# Editing a minibinder against apolipoprotein N-acyltransferase

The target is apolipoprotein N-acyltransferase from Bacteroidota, possibly a single domain of it.

Target sequence: MNAWWYFGLTLVLEFPIVYLFYKKQGKLMWAPFVLLNLFTWPLLHYLMLTTRFSLPLMEIGVAGVEMIGYKILLSSSWTKSFAVSFAANAFSYGVGVLINHFL

Starting binder sequence: PPDGPPDETPEERAARLERIRISLAQIAISFDALLRVRELRRRYDASGGDSDEDVDELFELVAEVLAEALRLQAAL

The predicted pose of the binder on its target:
Amino acid sequence: MNAWWYFGLTLVLEFPIVYLFYKKQGKLMWAPFVLLNLFTWPLLHYLMLTTRFSLPLMEIGVAGVEMIGYKILLSSSWTKSFAVSFAANAFSYGVGVLINHFL
Amino acid sequence: PPDGPPDETPEERAARLERIRISLAQIAISFDALLRVRELRRRYDASGGDSDEDVDELFELVAEVLAEALRLQAAL
């Protein structure tokens, strides 16, 4: 499976959740979302290539980075940033697990 | 980077090191774009949400970062 396919799927799964929390930010909220994931996706791969951390631990770290990103880029609260980042990442991770289970 | 798989061949190590270099390059490009998107959003908001130029510039920024990421991956 092409890595770009998984990245695209991740964005499709996460965007509805992110949009639900930030739709009042205007029509351009999609750009911080996409760019943040273009940052954390290679960050995840860097961690996979350089550390022996478990995948769940690395995903938690990525969710933390994205929480900070949403806080800063969308002028959000820490509580809202935490909720959106971890909910979106848990959903996409869970769907990925389900897809791999049935393959 | 010192931490590789135990029985890594020289070829496997070279491939891993190249993937690490590509990942770092992608991280750097994306981080720069995150700094730029914050400023573009500020300008758009200051215009009252009525600047077609800022919308186009934002789209071009995202497209540029995506295109660069694809080019870096193709180099593998």
């Amino acid at each position: 499976m092409n890595a770009w396919w998984y990245f695209g799927l991740t964005l499709v799964l996460e965007f509805p959740i992110v949009y639900l929390f930030y739709k009042k930010q205007g029509k351009l909220m999609w750009a911080p979302f996409v760019l943040l994931n273009l940052f954390t996706w290679p960050l995840l791969h860097y961690l996979m290539l350089t550390t022996r951390f478990s995948l769940p631990l690395m995903e938690i770290g990525v969710a933390g980075v994205e929480m900070i990103g949403y806080k800063i880029l969308l002028s959000s609260s820490w509580t809202k940033s935490f909720a959106v980042s971890f909910a979106a990442n848990a959903f996409s991770y869970g769907v990925g697990v389900l897809i791999n289970h049935f393959l | 980077p010192p931490d590789g798989p135990p029985d890594e061949t020289p070829e496997e190590r070279a491939a891993r090191l190249e993937r690490i270099r590509i990942s770092l390059a992608q991280i750097a490009i994306s981080f720069d774009a995150l700094l730029r998107v914050r400023e573009l959003r500020r300008r758009y908001d200051a215009s009252g949400g009525d600047s077609d130029e800022d919308v186009d510039e934002l789209f071009e920024l995202v497209a540029e970062v995506l295109a660069e990421a694809l080019r870096l991956q193709a180099a593998l």

Every structure and binding change here comes from a computer model's assessment of the interface, and none is measured.

## Trial 1

How does the starting binder respond to Q26M, Y44W and V65L?

Prediction: It binds more weakly, so the edits are dropped. M26 and W44 keep their predecessors' partners, target P42 and L28. Valine 65 packs against target L35 and L38, whereas leucine only grazes L35, perhaps fitting poorly despite being larger. Binder R16 and S30 also lose hydrogen bonds to the target backbone.

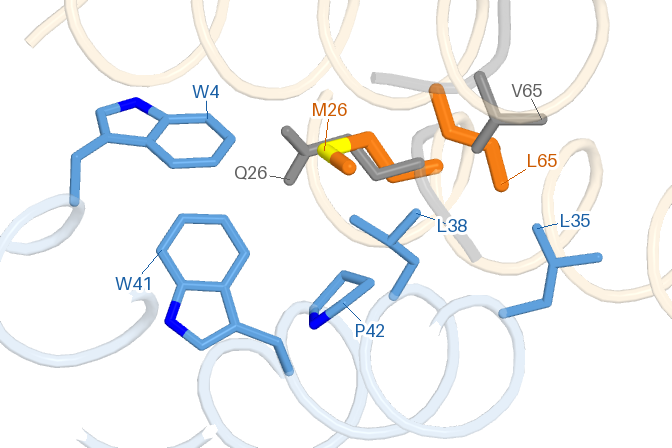
Q26M and V65L near target L35, L38 and P42, with old side chains gray, new ones orange and target residues blue. In every panel, a dashed line is a polar contact in that particular model; the text follows the consensus of the predictions, so the two can differ.

## Trial 2

What do I27G and F31I do in the binder's first helix?

Prediction: The pair is computed to be unfavorable and is set aside. Binder I27 lies against target F39, P42, L43 and Y46, while glycine, with no side chain, just brushes F39 and P42. I31 still meets target F39. Lost hydrophobic packing at 27 is a plausible cause, and glycine also tends to destabilize helices.

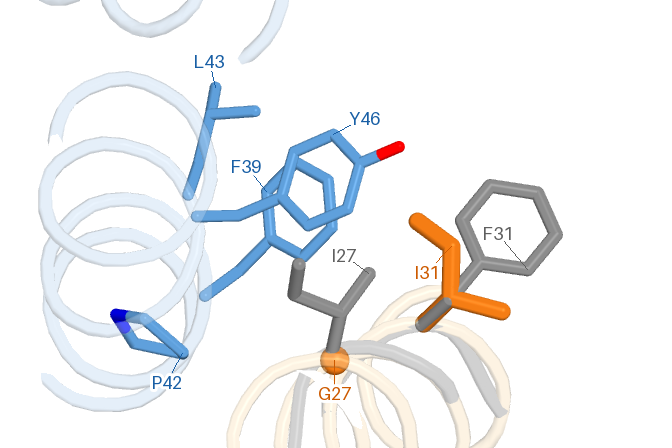
I27G and F31I beside target F39, P42, L43 and Y46.

## Trial 3

Where do F31L, L66F and A69P take the starting design?

Prediction: They are expected to reduce affinity and are not kept. L31 holds on to target F39, and F66 turns leucine's marginal contact into packing against target W4, F7, V34 and L38. P69 still meets target W4, but proline cannot donate a backbone hydrogen bond and may distort the second helix.

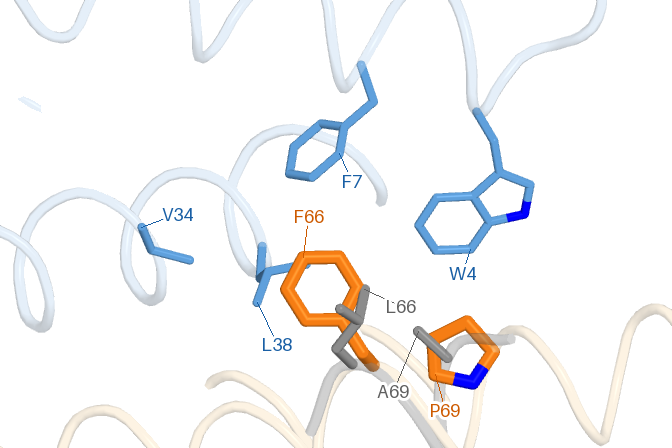
L66F and A69P with target W4, F7, V34 and L38.

## Trial 4

How does the second helix take F59L, L61I and A69R?

Prediction: Binding is much weaker, and the starting design stays. L59 remains on target W30, but I61 nearly loses L35. R69 reaches beyond target W4 to P42 and hydrogen bonds to the L38 backbone. Meanwhile binder A33 and V37 lose target L35 and P32, so the long arginine may be accommodated at the expense of packing elsewhere.

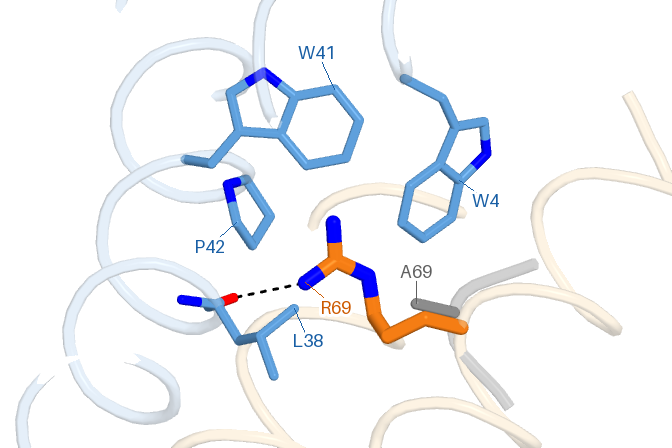
A69R among target W4, L38, W41 and P42.

## Trial 5

What follows from combining Q26M with I27K?

Prediction: The variant binds far worse and is discarded. The model cannot place it on the target with confidence, so there are no new contacts to interpret. Lysine puts a charge where isoleucine meets target F39, P42, L43 and Y46, a likely mismatch, though Q26M may contribute.

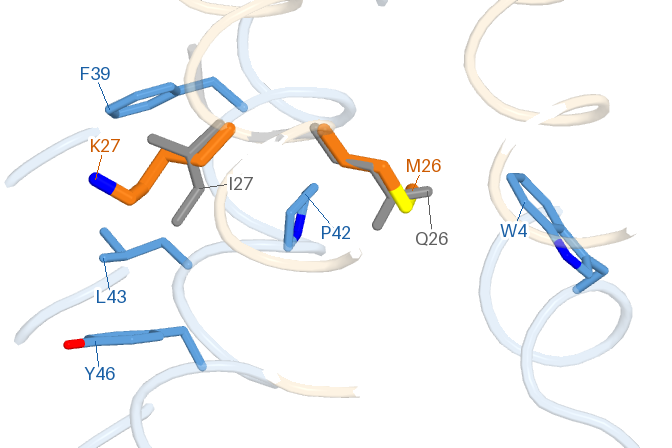
I27K and Q26M with target F39, P42, L43 and Y46.

## Trial 6

What is the effect of R19E, S23N and L70M?

Prediction: This variant binds more tightly and becomes the best design so far, with all three edits carried forward. E19 still packs on target L49 despite the reversed charge, and M70 takes over leucine's contact with target W4. At 23, serine's contact with target Y46 gives way to asparagine's with P42. These modest shifts do not clearly explain the gain.

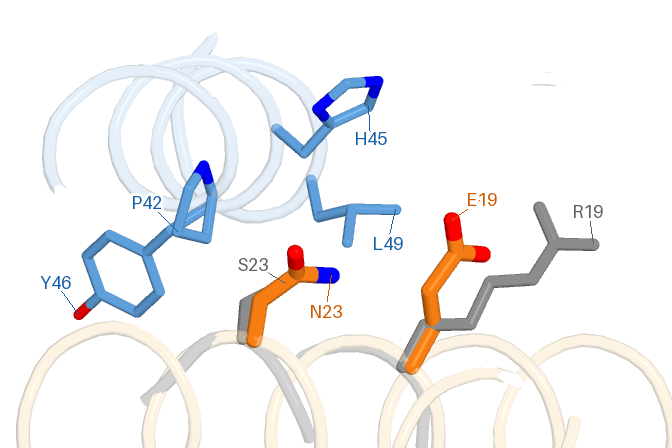
S23N and R19E near target P42, H45, Y46 and L49.

## Trial 7

How does that design fare with E19Q, I20M and A69F?

Prediction: The combination is computed to be unfavorable and is dropped. Q19 keeps target L49, and M20 keeps Y46, L49 and T50. F69 extends from target W4 to L38 and P42, but binder S30 loses its hydrogen bond to the L38 backbone, and binder I27 loses Y46. The ring may crowd its neighbors.

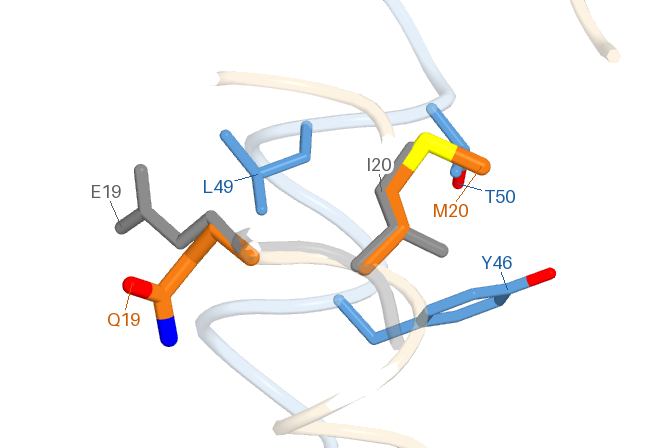
I20M and E19Q against target Y46, L49 and T50.

## Trial 8

What happens with R16F, L34R and M70F?

Prediction: A large drop in affinity is expected, and the edits are abandoned. No reliable bound arrangement emerges. Phenylalanine cannot make binder R16's side-chain hydrogen bond to the target L49 backbone, and R34 brings charge to a site bordered by target L35, L36 and F39. Either could hurt, as could a rigid ring replacing binder M70 beside target W4.

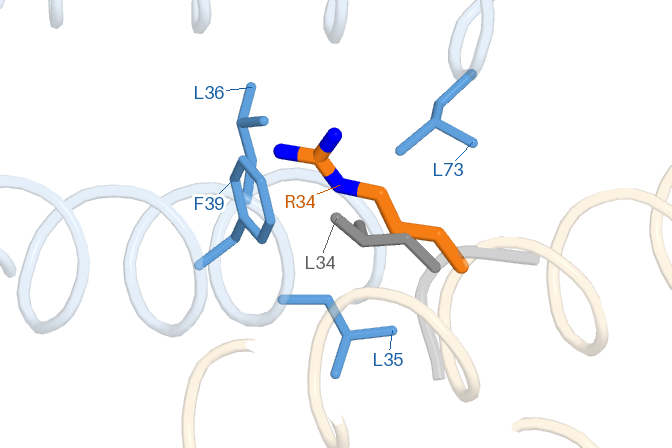
L34R with target L35, L36, F39 and L73.

## Trial 9

What do R38M and A69Q change?

Prediction: Binding is about the same, so the best design so far stands. M38 adds target L73 to arginine's contact with I72. Q69 gives up target W4 to pack on L38 and hydrogen bond to its backbone. Binder V37 and L61 lose target P32 and L35, so gains and losses may cancel.

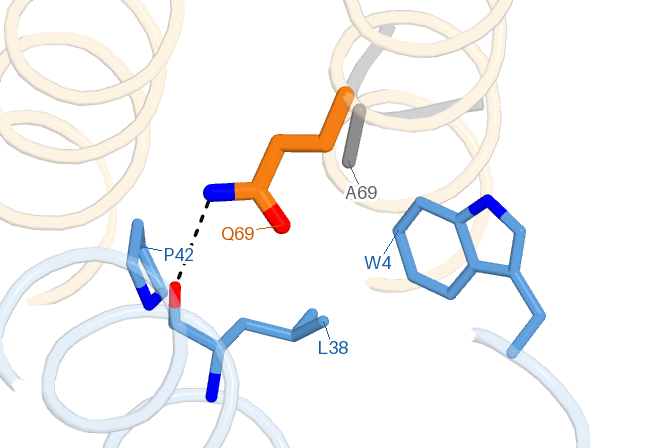
A69Q near target W4, L38 and P42.

## Trial 10

How do G4D and V62Y affect the complex?

Prediction: The variant binds far more weakly and is not kept. Binder G4, in a loop, hydrogen bonds through its backbone to target R52, whereas aspartate finds no stable partner despite its complementary charge. Binder V62 nestles among target W30, A31, V34 and L35, but tyrosine retains only V34, suggesting that it is too large for this hollow.

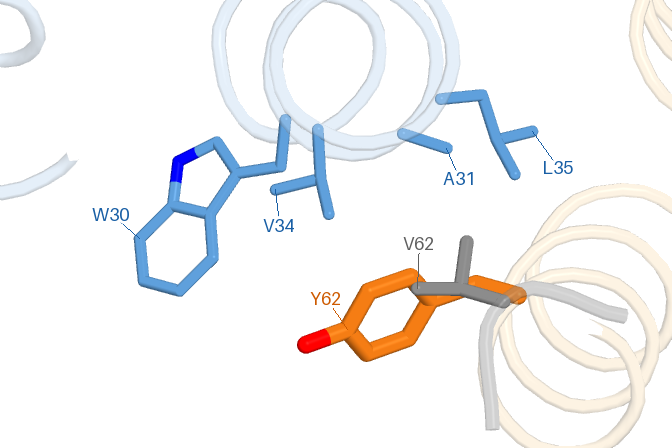
V62Y with target W30, A31, V34 and L35.

## Trial 11

What comes of S30Y together with R38I?

Prediction: The pair is computed to be strongly unfavorable and is discarded. Y30 packs against target L38, F39 and P42 but forfeits serine's hydrogen bond to the L38 backbone. I38 contacts target I72 and L73, as methionine does in trial 9 with no net penalty. That casts suspicion on the tyrosine, whose bulk may also explain why binder V37 leaves target P32 and L35.

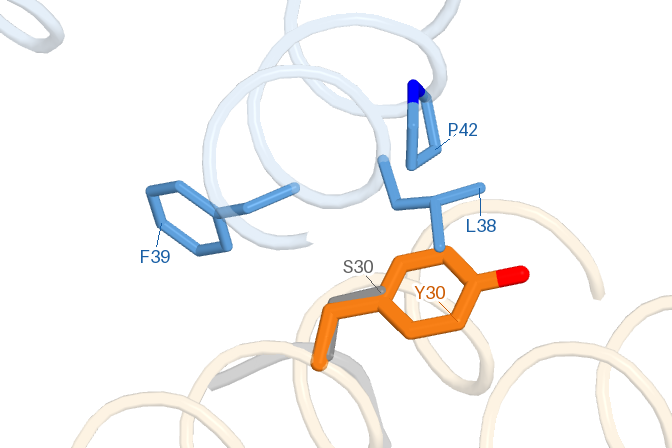
S30Y beside target L38, F39 and P42.

## Trial 12

How does the binder respond to N23Y, L34I and Q73W?

Prediction: Affinity is expected to fall, so none is retained. Each new side chain keeps the old partners and reaches further: Y23 to target H45 and L49, I34 to L73, and W73 to F7 and W41. Yet binder G4 and R16 lose their hydrogen bonds to target R52 and L49. Broader contact apparently does not compensate.

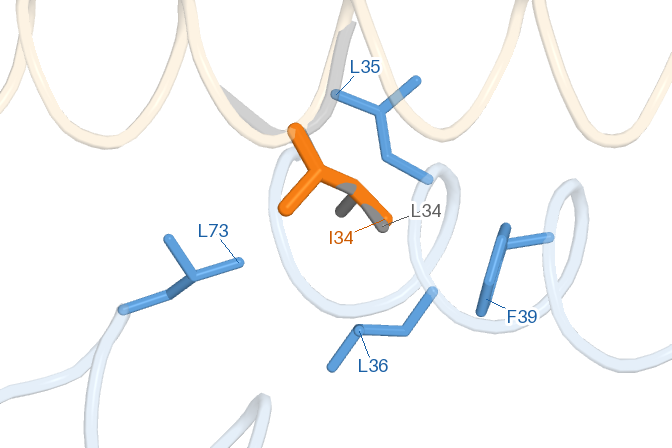
L34I among target L35, L36, F39 and L73.

## Trial 13

What is the result of Q26F and Y44H?

Prediction: This design binds worse and is set aside. F26 adds target W4 and L38 to glutamine's contact with P42, while H44 stays on target L28. Binder R41 gains a hydrogen bond to the L28 backbone, but binder V37 and V62 lose target L35 and W30. These mixed changes leave the cause unclear.

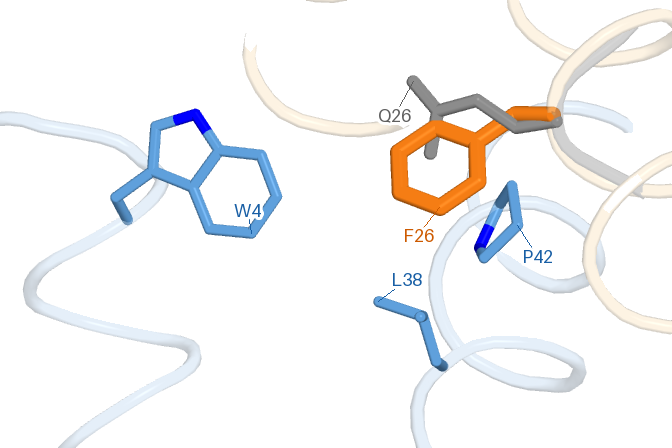
Q26F near target W4, L38 and P42.

## Trial 14

Where do S30L, L34Y and L58M lead?

Prediction: Binding is much weaker, and the edits are dropped. L30 packs on target L38 and F39 without serine's hydrogen bond. Y34 leaves target L35, L36 and F39 for I72 and L73, while M58 adds target W30 to L28 and A31. Binder I27 also loses target L43 and Y46, suggesting that the larger side chains unseat the first helix.

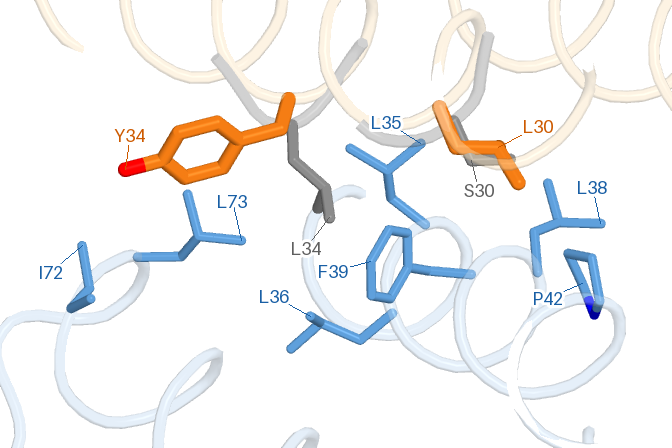
L34Y and S30L with target L35, L36, L38, F39, I72 and L73.

## Trial 15

What do E19Y, L24Y and Y44L bring?

Prediction: They are expected to reduce affinity sharply and are not carried forward. The edited positions keep their respective partners, target L49, Y46 and L28, so their own contacts explain little. The losses lie elsewhere: binder G4 and R16 give up their hydrogen bonds, and binder L58 leaves target L28.

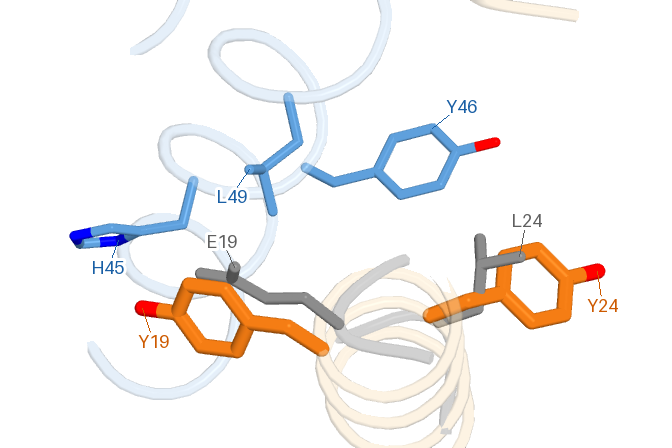
E19Y and L24Y by target H45, Y46 and L49.

## Trial 16

How does the design take L34A and F59M?

Prediction: It binds more weakly, and the best design so far is unchanged. M59 preserves the contact with target W30. A34 touches only target L73, giving up leucine's packing on L35, L36 and F39. Alanine is probably too short to fill that hydrophobic site.

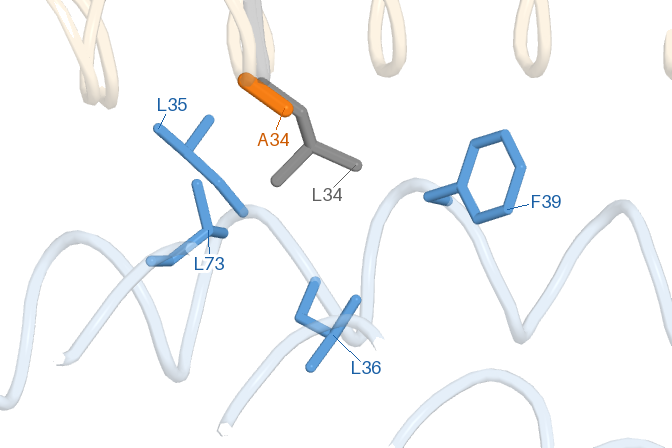
L34A with target L35, L36, F39 and L73.

## Trial 17

What is the effect of V55I and V65T?

Prediction: The pair is computed to be favorable, and both edits are kept. The longer I55 adds target K27 to L28. T65, shaped much like valine, stays against target L35 and L38. Binder R41 and F59 gain target L28 and K27, while binder I27, V37 and L58 lose Y46, L35 and L28, respectively. Closer packing around target K27 may help, though neither edit is tested alone.

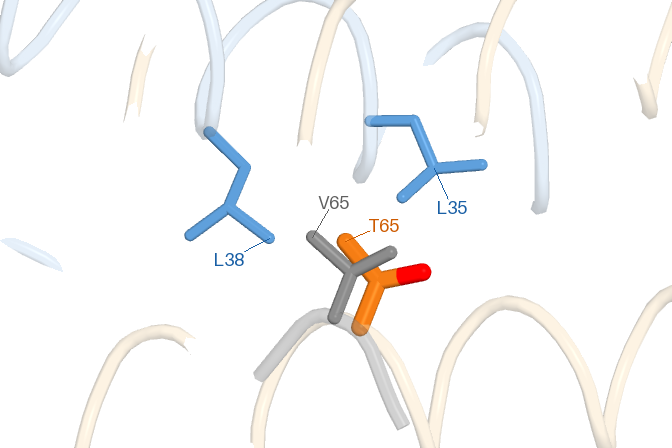
V65T against target L35 and L38.

## The overall best design

The design from trial 17 carries R19E, S23N, V55I, V65T and L70M. It is predicted to bind far better than the starting binder, with a confidently modelled interface.

Final binder sequence: PPDGPPDETPEERAARLEEIRINLAQIAISFDALLRVRELRRRYDASGGDSDEDIDELFELVAETLAEAMRLQAAL

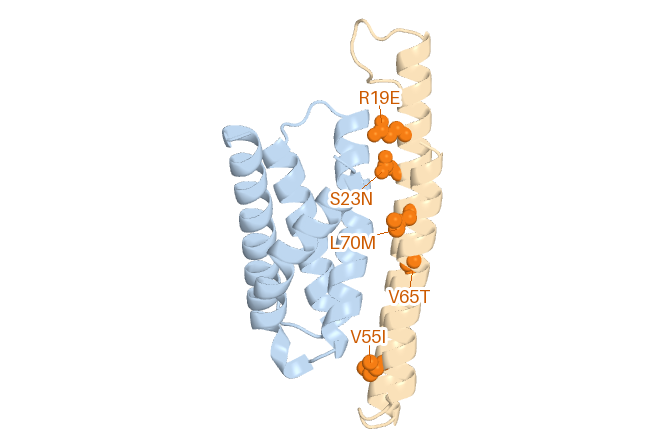
The final complex, with the target pale blue, the binder pale orange and side chains that differ from the start as orange spheres.

## What this target wants

The predictions favor two helices fitted closely to a largely hydrophobic, helical surface. Because edits always come in groups, preferences at single positions are inferences.

On the binder's first helix, the favored arrangement has aliphatic side chains at I20, I27 and L34, covering the target from T50 back to L35, with F31 against target F39. On the second, it has compact residues at V62 and T65 beside target L35, I55 and F59 at target K27, and A69 and M70 at target W4.

Polar contacts complete the modelled interface: binder S30 and R16 hydrogen bond to the backbone of target L38 and L49, binder R41 to target Q25, and the binder G4 backbone to target R52. Polar residues also suit binder positions 19 and 23, while 38 and 69 tolerate methionine and glutamine as a pair.

The predictions argue against charge or truncation at binder 27 and 34, bulk at 30 and 62, and proline at 69. Every variant that introduces an aromatic side chain is predicted to bind worse, even when the ring reaches new target residues. Modest substitutions that preserve the hydrophobic fit and the hydrogen bonds fare best.